# Reshaping a minibinder against an antibiotic biosynthesis monooxygenase

The binder covers a largely helical surface on an antibiotic biosynthesis monooxygenase from Actinomycetota. Alanines, leucines and a phenylalanine form a nonpolar patch, bordered by acidic side chains, a lysine-bearing loop and a strand.

Target sequence: MATSLYARIHARPGHEQAVANLLATLAPAVQSEPGNLAFEPWRETDSAGTFFVYEVYADDEAFAAHLAAPHCEEFNTALAEHVTGGKSELTTLDALLETA

Starting binder, 93 residues: NERRERLKKLIKVLEELLEKLEKGEESIELSEEDRKEIIEILEESLEEEKEDPGSYEYQMAAAIVNFLRRTGGKVSIRIVRVILKVLKKMLNQ

The binder meets this surface mainly through its third and fourth helices and the loop preceding the third. All structures and binding outcomes here are computed, without experimental support. Each trial alters the current lead, the best design so far.

## Trial 1: Gln59Asp

Binder Gln59, in the third helix, rests against target Phe63 and Leu90. The binder bearing Gln59Asp is predicted to engage the target less tightly than the starting design, which stays. No reliable bound structure emerges, perhaps because a charge is costly to bury beside nonpolar residues.

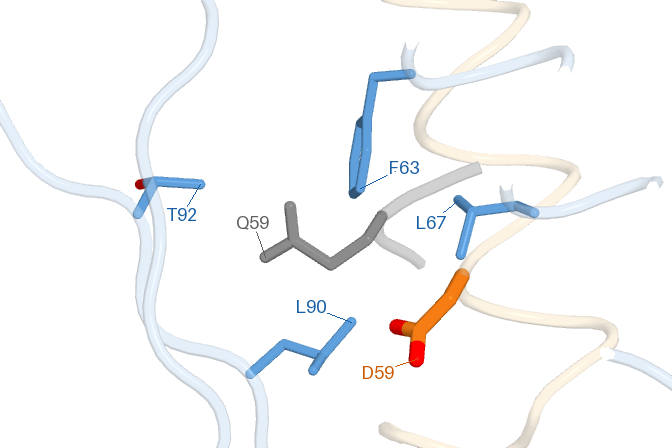
Gln59Asp, with the old side chain gray, the new one orange, and target Phe63, Leu67, Leu90 and Thr92 blue. Dashes in these pictures mark polar contacts in a single prediction; some don't hold up in repeat predictions, and the text doesn't count them.

## Trial 2: Gly54Tyr and Ala62Arg

Binder loop residue Gly54 shares a backbone hydrogen bond with target Leu90, while Ala62, in the third helix, has no steady partner. Together, the swaps improve predicted affinity and give the current lead. Tyr54 keeps the bond and packs against target Glu89 and Leu90, and Arg62 hydrogen-bonds to target Thr92. Either could explain the gain.

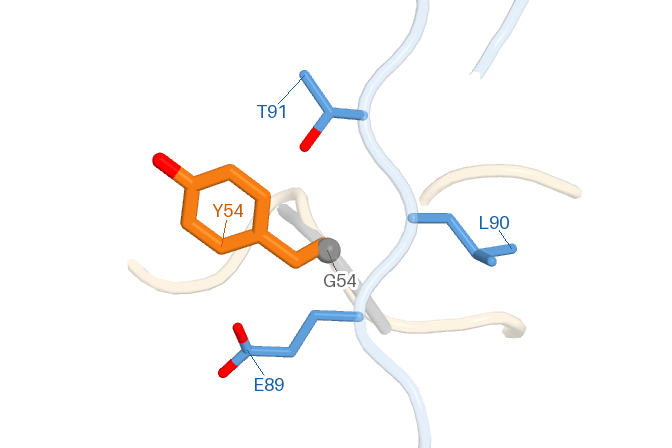
Gly54Tyr beside target Glu89, Leu90 and Thr91.

## Trial 3: Ser55Leu and Met60Gln

Binder loop residue Ser55 grazes target Lys87, and helical Met60 lies against target Leu67 and Ala68. The prediction for this pair is strongly affinity-reducing, and both are dropped. The binder cannot be placed reliably. A crowded loop or a polar amide on nonpolar surface could be responsible.

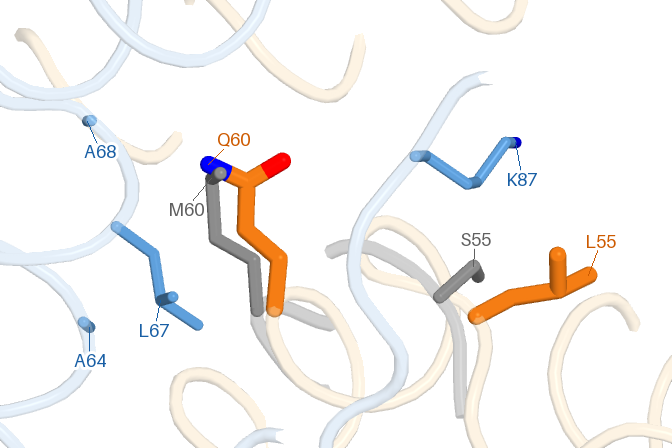
Ser55Leu and Met60Gln with target Ala64, Leu67, Ala68 and Lys87.

## Trial 4: Arg62Glu

Binder Arg62 hydrogen-bonds to target Thr92. With Arg62Glu, the modelled binder appears to bind far less tightly than the current lead, so arginine stays. No dependable complex results. The shorter glutamate may miss the threonine, and its charge may suit this acidic surface poorly.

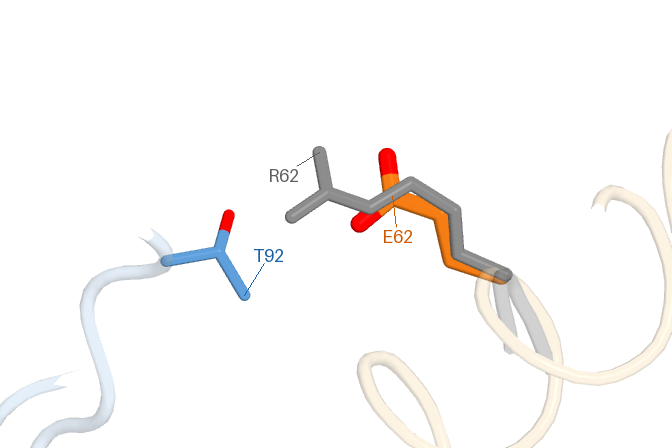
Arg62Glu laid onto the earlier design's pose, near target Thr92.

## Trial 5: Ile79Tyr

Ile79, in the binder's fourth helix, leans on target Glu61. As a result of Ile79Tyr, predicted affinity falls sharply, and the swap is discarded. The binding arrangement becomes uncertain, possibly because the large ring cannot fit where isoleucine sits.

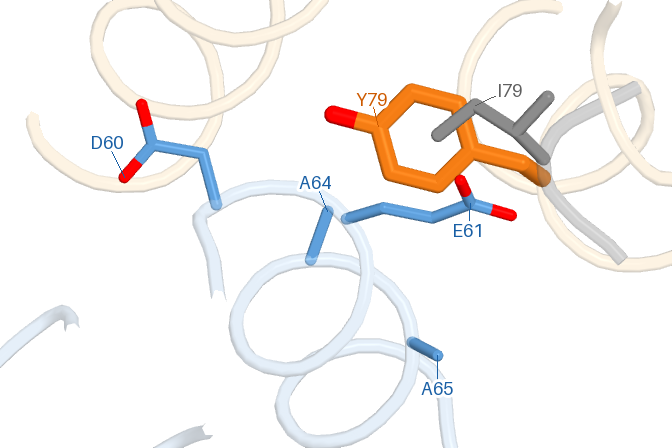
Ile79Tyr with target Asp60, Glu61, Ala64 and Ala65.

## Trial 6: Tyr56Arg

Tyr56, in the binder's third helix, nestles against target Leu67, Asn76 and Leu90. With Tyr56Arg, the binder is expected to end up binding far worse, so tyrosine stays. No convincing placement is found. A flexible, charged chain probably replaces an aromatic face poorly between leucines.

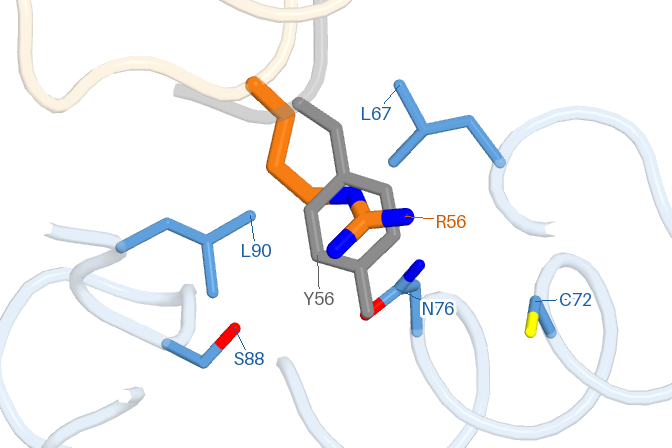
Tyr56Arg among target Leu67, Asn76 and Leu90.

## Trial 7: Pro53Lys

Binder loop residue Pro53 only brushes target Leu90. The binder bearing Pro53Lys is predicted to engage the target more tightly and becomes the current lead. Lys53 is just as peripheral, while binder Tyr54 loses its packing with target Leu90, and binder Tyr56 with Leu67 and Leu90. These contacts do not explain the gain.

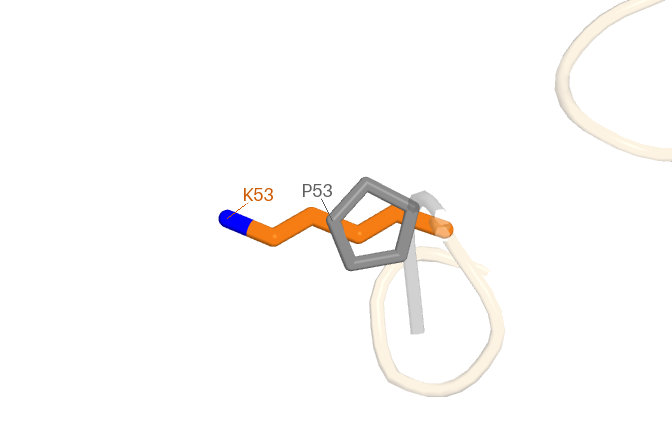
Pro53Lys, with no target residue near enough to draw.

## Trial 8: Tyr54Ser

Binder Tyr54 now lies against target Glu89 and bonds to the backbone of Leu90. Introducing Tyr54Ser improves computed affinity, and the swap is kept. Ser54 preserves both contacts and hydrogen-bonds to target Lys87, while binder Tyr56 regains target Leu67 and Leu90. A smaller residue may let the neighbouring ring settle.

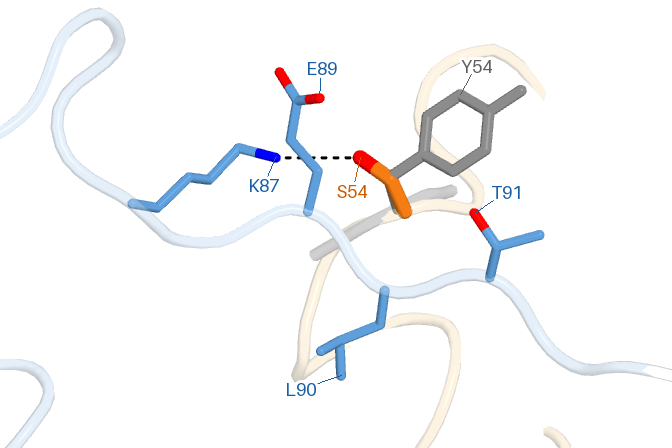
Tyr54Ser beside target Lys87, Glu89 and Leu90.

## Trial 9: Ile79Leu and Val82Thr

In the binder's fourth helix, Ile79 meets target Glu61, and Val82 covers target Ala64, Ala65 and Ala68. The pair is predicted to be affinity-reducing and is set aside. Leu79 still meets Glu61, but Thr82 retains only Ala64. Binder Asn66 also loses contact with target Asp60, and binder Arg78 its salt bridge to target Glu61. Either swap might unsettle the helix's fit.

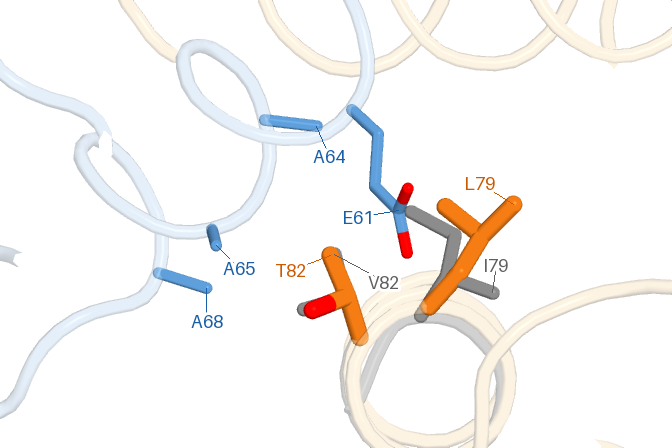
Ile79Leu and Val82Thr with target Glu61, Ala64, Ala65 and Ala68.

## Trial 10: Val82Thr

Binder Val82, over the same target alanines, now changes alone. As a result of Val82Thr, predicted affinity decreases, so valine stays. Thr82 reaches target Ala64 and Ala68 but loses Ala65. Threonine puts a hydroxyl in place of a methyl, probably a poorer partner for alanine. This swap alone could account for the previous loss, leaving Ile79Leu's effect unresolved.

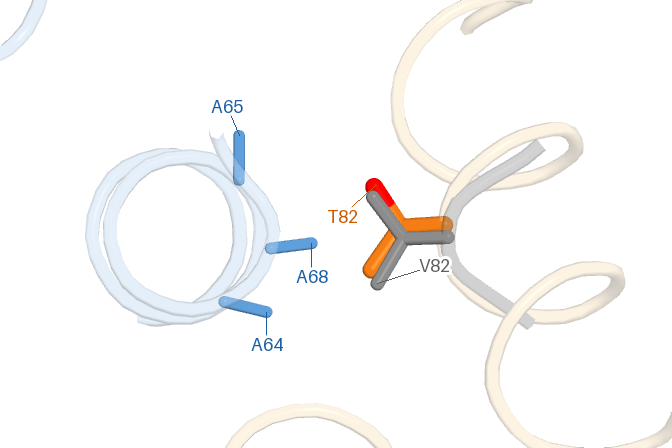
Val82Thr facing target Ala64, Ala65 and Ala68.

## Trial 11: Ser55Glu

Binder Ser55 makes only glancing contact with target Lys87. With Ser55Glu, the modelled binder appears to bind much less tightly, and the current lead stands. Despite the nearby opposite charge, no trustworthy complex emerges. Together with the earlier leucine variant, this suggests the loop needs a small residue here.

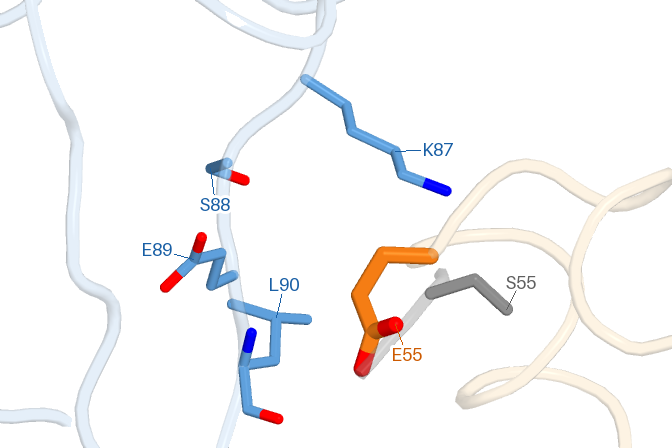
Ser55Glu near target Lys87, Ser88, Glu89 and Leu90.

## Trial 12: Phe67Leu

Phe67, in the binder's third helix, rests on target Glu61. With Phe67Leu, the binder ends up binding worse in the prediction, so phenylalanine stays. The leucine still touches Glu61, but binder Asn66 loses target Asp60 and binder Val82 loses target Ala64. The larger ring may help seat both helices.

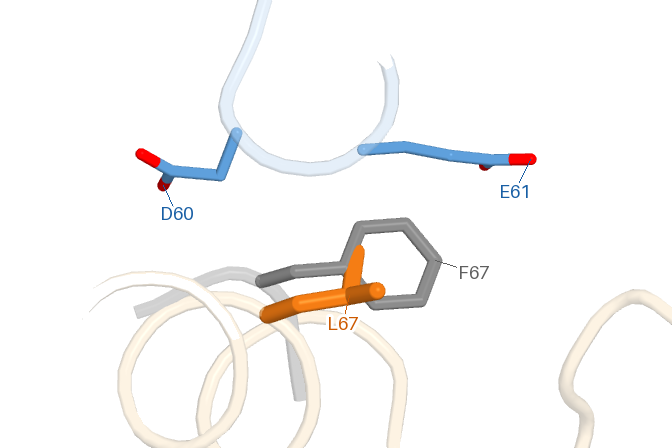
Phe67Leu beside target Asp60 and Glu61.

## Trial 13: Ile79Asn

Binder Ile79 sits against target Glu61. The binder bearing Ile79Asn is predicted to engage the target far less tightly than the current lead, which stays. Its placement is unresolved, as with tyrosine, whereas the leucine variant keeps its contact. The position seems to suit a medium-sized nonpolar side chain.

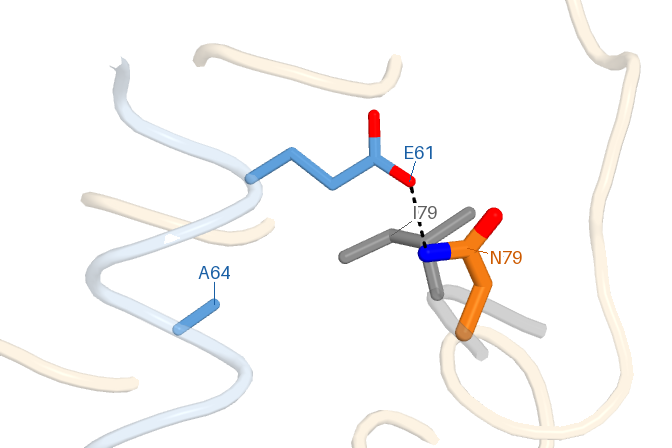
Ile79Asn with target Glu61 and Ala64.

## Trial 14: Ala63Leu

Ala63, in the binder's third helix, tucks against target Phe63 and Ala64. Introducing Ala63Leu severely compromises computed affinity, so alanine stays. The model finds no reliable fit, plausibly because the helices approach too closely to admit leucine.

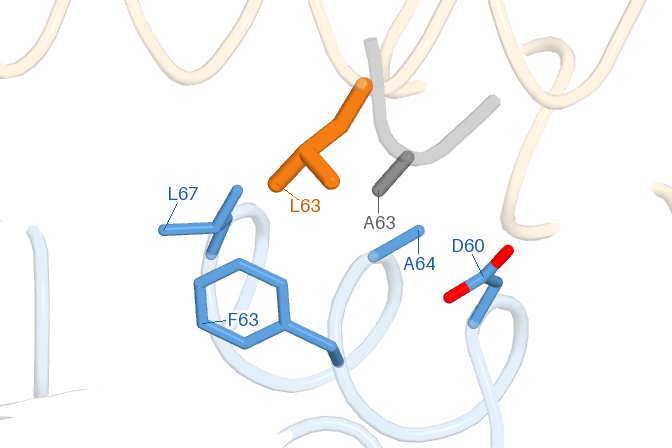
Ala63Leu facing target Asp60, Phe63, Ala64 and Leu67.

## Trial 15: Gln59Asp and Ala63Asp

Binder Gln59 and Ala63 both touch target Phe63, and reach Leu90 and Ala64 respectively. The prediction for this pair is strongly affinity-reducing, and neither is kept. No dependable structure results, and burying carboxylates is a likely cost. Ala63Asp is not tested alone, so its share is uncertain.

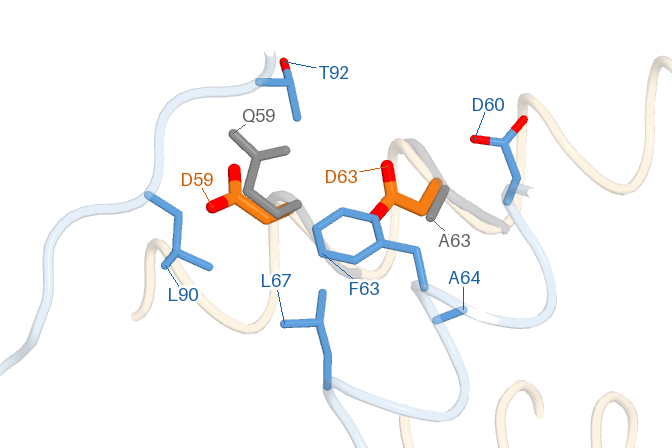
Gln59Asp and Ala63Asp laid onto the earlier design's pose, near target Phe63, Ala64 and Leu90.

## Trial 16: Tyr56Trp and Met60Leu

Binder Tyr56 contacts target Leu67, Asn76 and Leu90, while binder Met60 covers Leu67 and Ala68. As a result of these swaps, predicted affinity increases, and both join the current lead. Trp56 keeps tyrosine's partners, adds target Cys72 and hydrogen-bonds to target Ser88. Leu60 lies on target Ala64 and Leu67, and binder Ser54 loses its bond to target Lys87. The broader indole may fill the site better, though either swap could supply the gain.

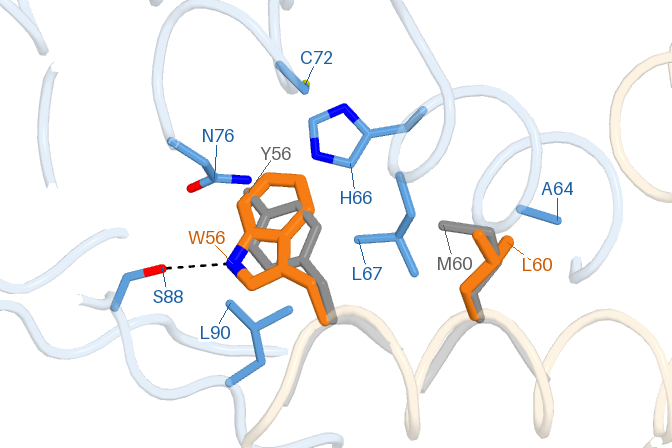
Tyr56Trp and Met60Leu among target Ala64, Leu67, Cys72, Asn76, Ser88 and Leu90.

## Trial 17: Asn66Arg

Asn66, in the binder's third helix, lightly touches target Asp60. With Asn66Arg, the binder is expected to end up binding about as well as before, so asparagine stays. Arg66 packs against Asp60 and forms a salt bridge with it. The cost of shedding water and ordering a long side chain may offset that attraction.

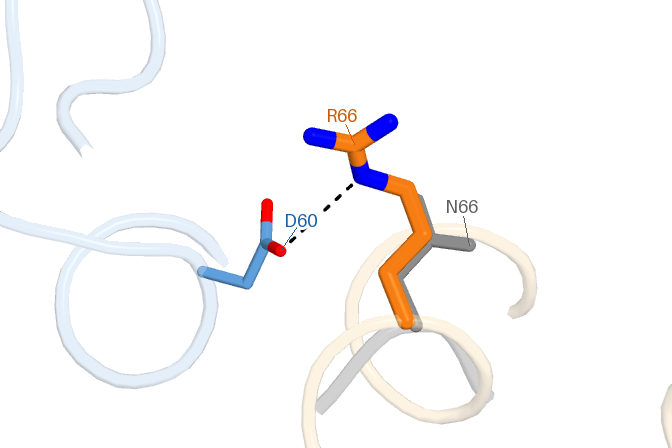
Asn66Arg beside target Asp60.

## The final design

The best design comes from trial 16 and is predicted to bind far better than the start. Relative to that sequence, it carries Pro53Lys, Gly54Ser, Tyr56Trp, Met60Leu and Ala62Arg.

Final sequence: NERRERLKKLIKVLEELLEKLEKGEESIELSEEDRKEIIEILEESLEEEKEDKSSWEYQLARAIVNFLRRTGGKVSIRIVRVILKVLKKMLNQ

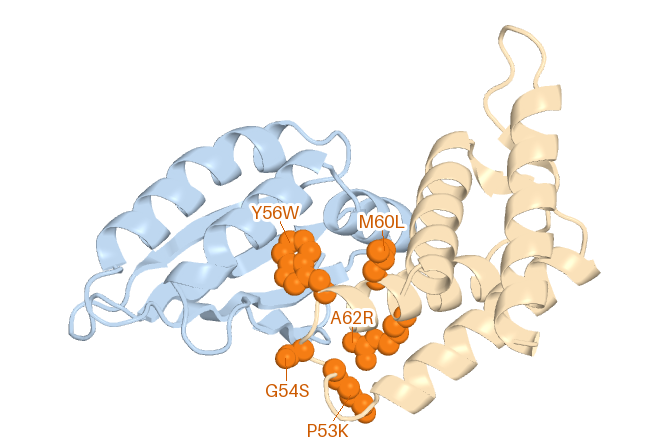
The final complex, with the target pale blue, the binder pale orange and side chains differing from the start as orange spheres.

## What this target wants from a binder

The predictions favor a closely fitted, uncharged centre. On the binder, that means a large aromatic at 56, glutamine at 59, a nonpolar chain at 60 and alanine at 63, together covering target Phe63, Ala64, Leu67 and Leu90. They also favor binder Phe67 and a medium aliphatic residue at 79 against target Glu61, with valine at 82 over the target's alanines.

At the rim, the favored binder has Lys53, small residues at 54 and 55, a backbone bond from 54 to target Leu90, and Arg62 reaching target Thr92. Modelled salt bridges join binder Asp52, Arg70, Arg78 and Lys85 to target Lys87, Asp60, Glu61 and Glu73 respectively, though no swap tests them directly.

The predictions argue against arginine at binder position 56, acids at 55, 59 or 62, extra bulk at 63 or 79, and polar replacements at 79 or 82.